# Exploring a nanobody interface on a lipocalin-like protein

The target is a lipocalin-like domain-containing protein from Lacihabitans, possibly a single domain of it: MRLIGSYIFLLFQIASCNSNSDDMVYSKRDTILGKWQLFETCISPGNACVLRKVKDGVIIEFKANGEYLVSNSNKGDGAFECGGKYEVFEIQTNPSQQAIEFRPSCNKALWTHRLVFNENNTININPLCIEECRYTFKPVD

The starting binder is a nanobody (VHH): QVQLQESGGGLVQAGGSLRLSCAASGSNFSYVPMGWYRQAPGKQREFVAISVYRGTKYAGSVKGRFTISRDNAKNTVYLQMNSLEPEDTAVYYCNVDYRFVDYWGQGTQVTVSA

The target site combines strand residues, including Glu87, Phe89, Glu101, Arg103, Trp111 and Thr112, with loop residues such as Lys108 to Leu110, Leu128 and Ile130. All structures and outcomes here are computed, not measured in an assay.

Numbering is sequential along each chain, without an antibody scheme. Each round alters the binder and compares it with the baseline, the best design so far.

## CDR1 and a CDR3 aromatic

Round 1. Would p.Pro33Ser in CDR1 make the binder better?

Prediction: Probably not; it looks about the same. Proline rests against target Leu128, which serine only grazes. Binder Val32 and Val52 pick up contact with that leucine, perhaps offsetting losses here and elsewhere. Pro33 stays.

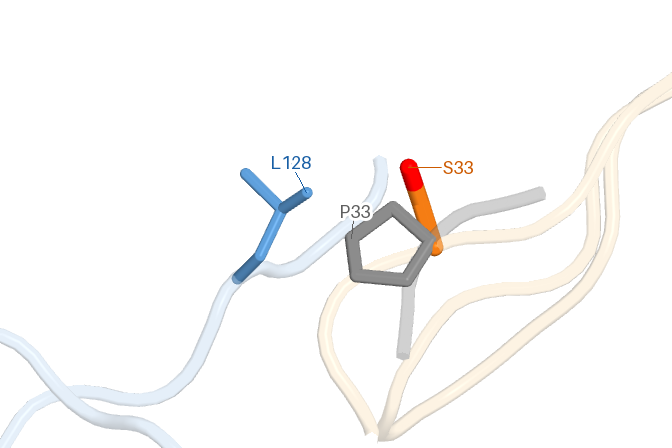
The p.Pro33Ser change beside target Leu128, with the old side chain gray, the new one orange and target residues blue. The close-ups each come from a single predicted structure, whose polar contacts are dashed; only those that persist from model to model count as bonds in the text.

Round 2. Is p.Ser30Glu in CDR1 favourable for binding?

Prediction: No, unfavourable. Serine lightly brushes target Ala109 and Leu110, while the glutamate variant cannot be placed reliably. A longer, charged side chain may suit these nonpolar neighbours poorly. Ser30 stays.

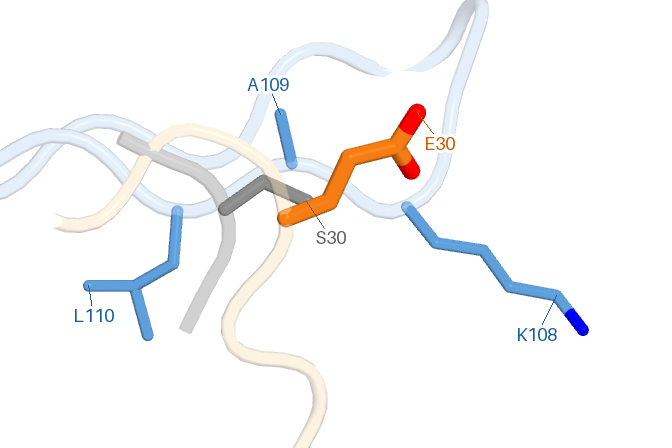
The p.Ser30Glu change with target Lys108, Ala109 and Leu110.

Round 3. How does p.Phe100Tyr in CDR3 alter the interaction?

Prediction: It is essentially unaltered. Phenylalanine nestles among target Phe89, Ile91, Ala99, Thr112, Arg114 and Leu128. Tyrosine loses Phe89 but hydrogen-bonds to the Arg114 backbone, while binder Arg54 loses its hydrogen bond to target Tyr135. The trade appears even, and Phe100 stays.

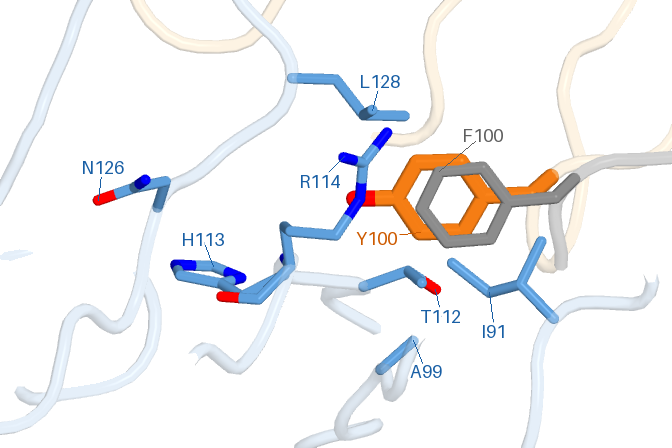
The p.Phe100Tyr change among target Ile91, Ala99, Thr112, Arg114 and Leu128.

## Polar contacts across the three loops

Round 4. Would p.Asn28Asp in CDR1 with p.Lys57His in CDR2 improve the binder?

Prediction: Probably not; it looks far worse. Asn28 hydrogen-bonds to the backbone of target Lys108, while Lys57 lies against target Ile130 and forms a salt bridge with Glu131. The variant has no dependable pose. Either change could disrupt these polar contacts, and neither is kept.

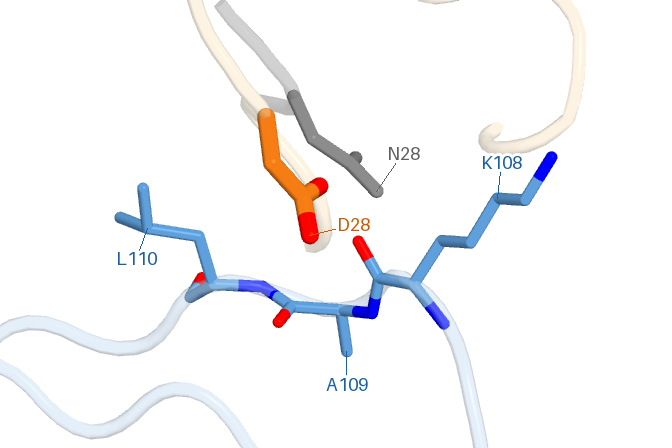
The p.Asn28Asp change, overlaid on the baseline pose, with target Lys108 to Leu110.

Round 5. Is p.Ile50Ser in CDR2 with p.Arg99Ile in CDR3 a favourable pairing?

Prediction: No, strongly unfavourable. Ile50 has no consistent target contact, but Arg99 forms salt bridges with target Glu87 and Glu101 and leans on Phe89. No convincing pose emerges. Losing arginine is the likelier cause, though the pair cannot establish that. Both changes are dropped.

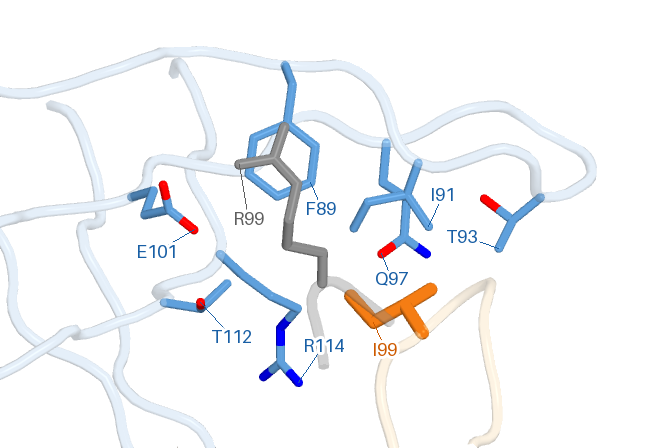
The p.Arg99Ile change, overlaid on the baseline pose, near target Phe89 and Glu101.

Round 6. What do p.Tyr31Ala in CDR1 and p.Arg54Ile in CDR2 do to the interaction?

Prediction: They enhance it. Tyr31 contacts target Ala109 and Trp111, and alanine retains only Trp111. Ile54 gives up arginine's hydrogen bond to target Tyr135 and just skims Ile130. These contacts do not explain the gain, and neither change can be credited alone. Both enter the baseline.

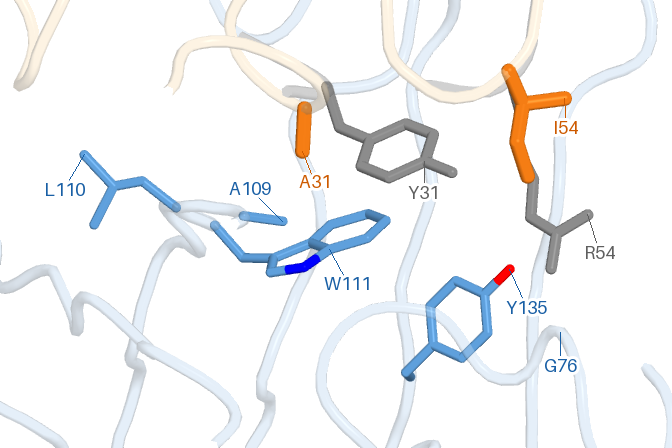
The p.Tyr31Ala and p.Arg54Ile changes with target Ala109, Trp111 and Tyr135.

## CDR3 position 99 and the CDR1 contacts

Round 7. Would p.Val32Trp in CDR1 with p.Arg99Ile make a better binder?

Prediction: Probably not; it looks far worse. Val32 scarcely reaches target Leu110, whereas Arg99 holds both glutamates. The variant cannot be positioned with confidence. Since Ile99 also features in round 5, tryptophan's own effect remains unknown. Neither change is kept.

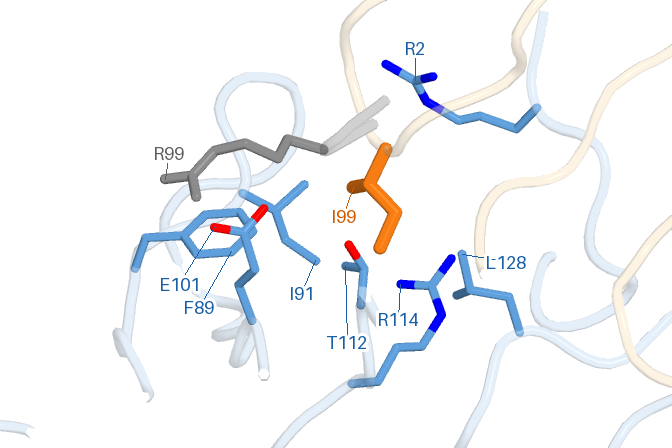
The p.Arg99Ile change, overlaid on the baseline pose, near target Phe89, Glu101 and Thr112.

Round 8. Does p.Arg99Met alone favour binding?

Prediction: No, it is strongly unfavourable, with no reliable pose. Methionine is long and flexible, but cannot replace the salt bridges to target Glu87 and Glu101. Nonpolar contact with Phe89 would apparently not be enough. Arg99 stays.

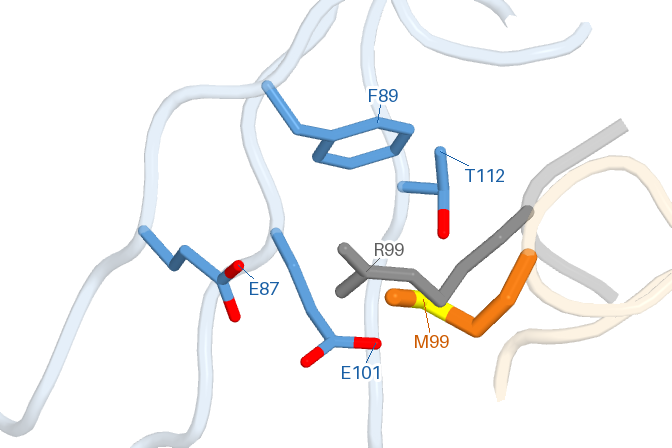
The p.Arg99Met change, overlaid on the baseline pose, with target Glu87, Phe89 and Glu101.

Round 9. How does p.Asn28Asp alone affect the interaction?

Prediction: It diminishes it. Aspartate still touches target Lys108 but loses the backbone hydrogen bond and the contact with Ala109. Asparagine's amide can donate a hydrogen bond and a carboxylate cannot, which plausibly explains the decline. Asn28 stays.

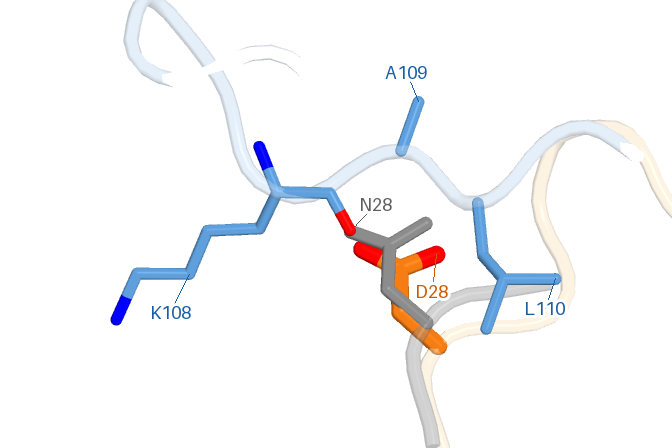
The p.Asn28Asp change beside target Lys108, Ala109 and Leu110.

Round 10. Would p.Val32Gln improve the binder?

Prediction: Probably, yes. Valine makes only glancing contact with target Leu110, while glutamine hydrogen-bonds to the Leu110 backbone and to Thr112. Its longer reach and amide tip seem to engage polar groups that valine cannot. Gln32 joins the baseline.

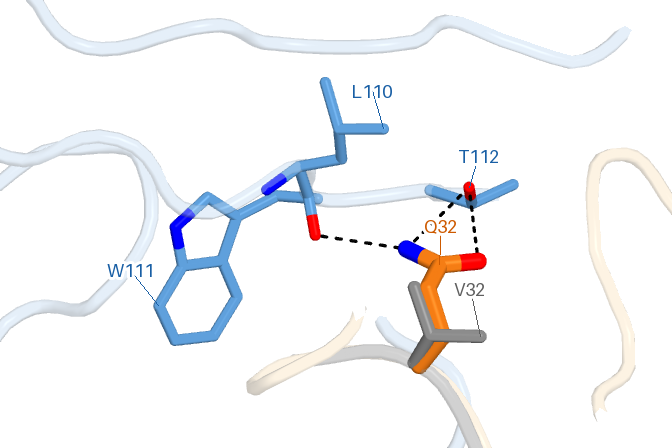
The p.Val32Gln change with target Leu110, Trp111 and Thr112.

## CDR2 and the surroundings of target Arg103

Round 11. Are p.Thr56Val and p.Lys57Arg in CDR2 favourable together?

Prediction: No, unfavourable. In this baseline, both original residues only brush target Ile130. Arginine settles more closely against it, while valine has no steady contact. This exchange does not clearly explain the decline or single out either change. Both are dropped.

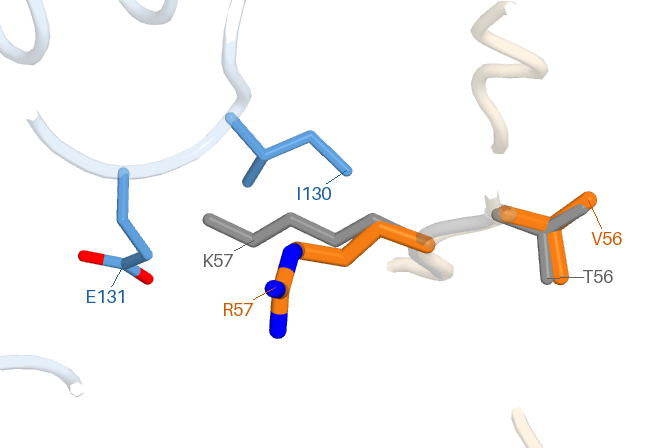
The p.Thr56Val and p.Lys57Arg changes near target Ile130 and Glu131, with the old binder overlaid on the new pose.

Round 12. What does p.Arg99Leu do to the interaction?

Prediction: It greatly diminishes it, leaving no trustworthy pose. Arg99 now sits close to the like-charged target Arg103, but still pairs with Glu87 and Glu101. Any repulsion that leucine relieves seems minor beside those salt bridges. Arg99 stays.

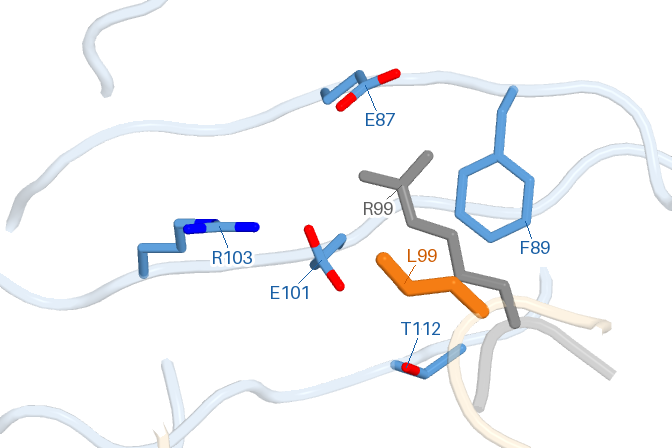
The p.Arg99Leu change, overlaid on the baseline pose, with target Glu87, Glu101 and Arg103.

Round 13. Would p.Arg99Tyr make the binder better?

Prediction: Probably not; it looks far worse and cannot be placed reliably. A ring could in principle stack on target Phe89, but a neutral hydroxyl seems a poor substitute for arginine between two glutamates. The baseline stands.

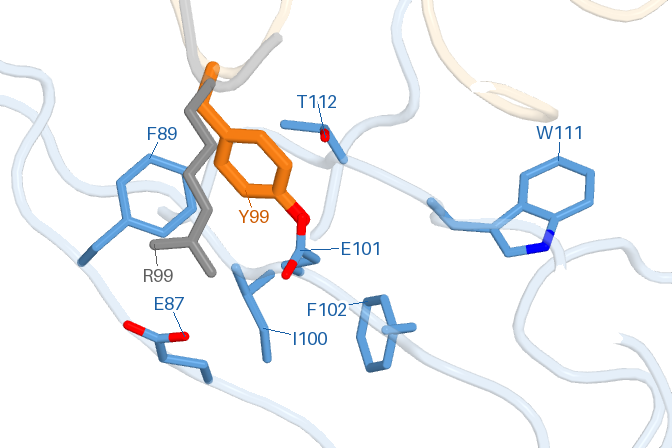
The p.Arg99Tyr change, overlaid on the baseline pose, near target Glu87, Phe89 and Glu101.

Round 14. Is p.Arg99Lys a favourable change?

Prediction: No, strongly unfavourable, again without a dependable pose. Lysine keeps the positive charge, so charge alone appears insufficient. Arginine's longer reach and flat guanidinium group, with several hydrogen-bond donors, may be needed to span target Glu87 and Glu101. Arg99 stays.

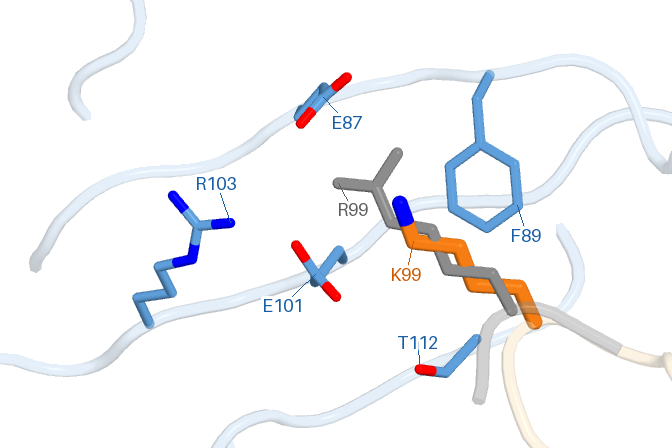
The p.Arg99Lys change with target Glu87, Phe89, Glu101 and Arg103.

Round 15. How does p.Ser27Asn in CDR1 alter the interaction?

Prediction: It enhances it. Serine only grazes target Leu110, whereas asparagine rests against it and hydrogen-bonds to target Arg103. Binder Asn28 also gains a backbone-to-backbone hydrogen bond with Leu110, suggesting a better-seated loop. Asn27 joins the baseline.

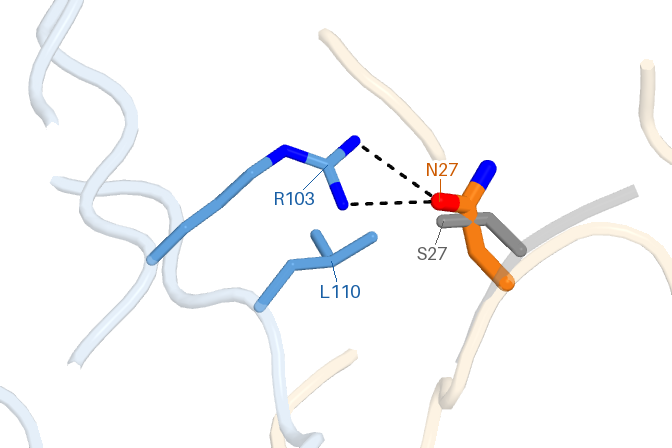
The p.Ser27Asn change with target Arg103 and Leu110.

## What this target wants

The best design carries p.Ser27Asn, p.Tyr31Ala, p.Val32Gln and p.Arg54Ile: QVQLQESGGGLVQAGGSLRLSCAASGNNFSAQPMGWYRQAPGKQREFVAISVYIGTKYAGSVKGRFTISRDNAKNTVYLQMNSLEPEDTAVYYCNVDYRFVDYWGQGTQVTVSA

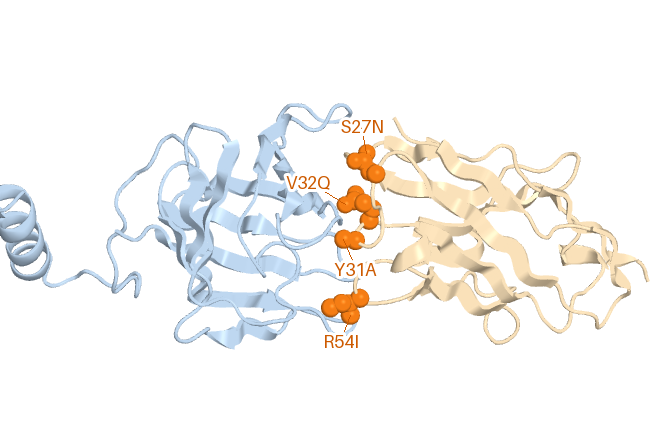
The final complex, with the target pale blue, the binder pale orange and side chains that differ from the start as orange spheres.

This design is predicted to bind far better than the start, with moderate confidence in the modelled interface.

Above all, the predictions favour arginine at binder position 99, facing target Glu87, Glu101 and Phe89. Beside it, either phenylalanine or tyrosine at 100 suits the largely nonpolar patch around target Ile91, Ala99 and Leu128.

In CDR1, they favour neutral amides: Asn27 for target Arg103, Asn28 along Lys108 to Leu110, and Gln32 for Leu110 and Thr112. Binder Ala31 and Tyr53 cover target Trp111, while Val52 and Lys57 cover Ile130. Ala31 and Ile54 are supported only as a pair, and position 33 tolerates proline or serine.

The predictions argue against replacing Arg99, even with lysine, against aspartate at 28 or glutamate at 30, and against combining Val56 with Arg57.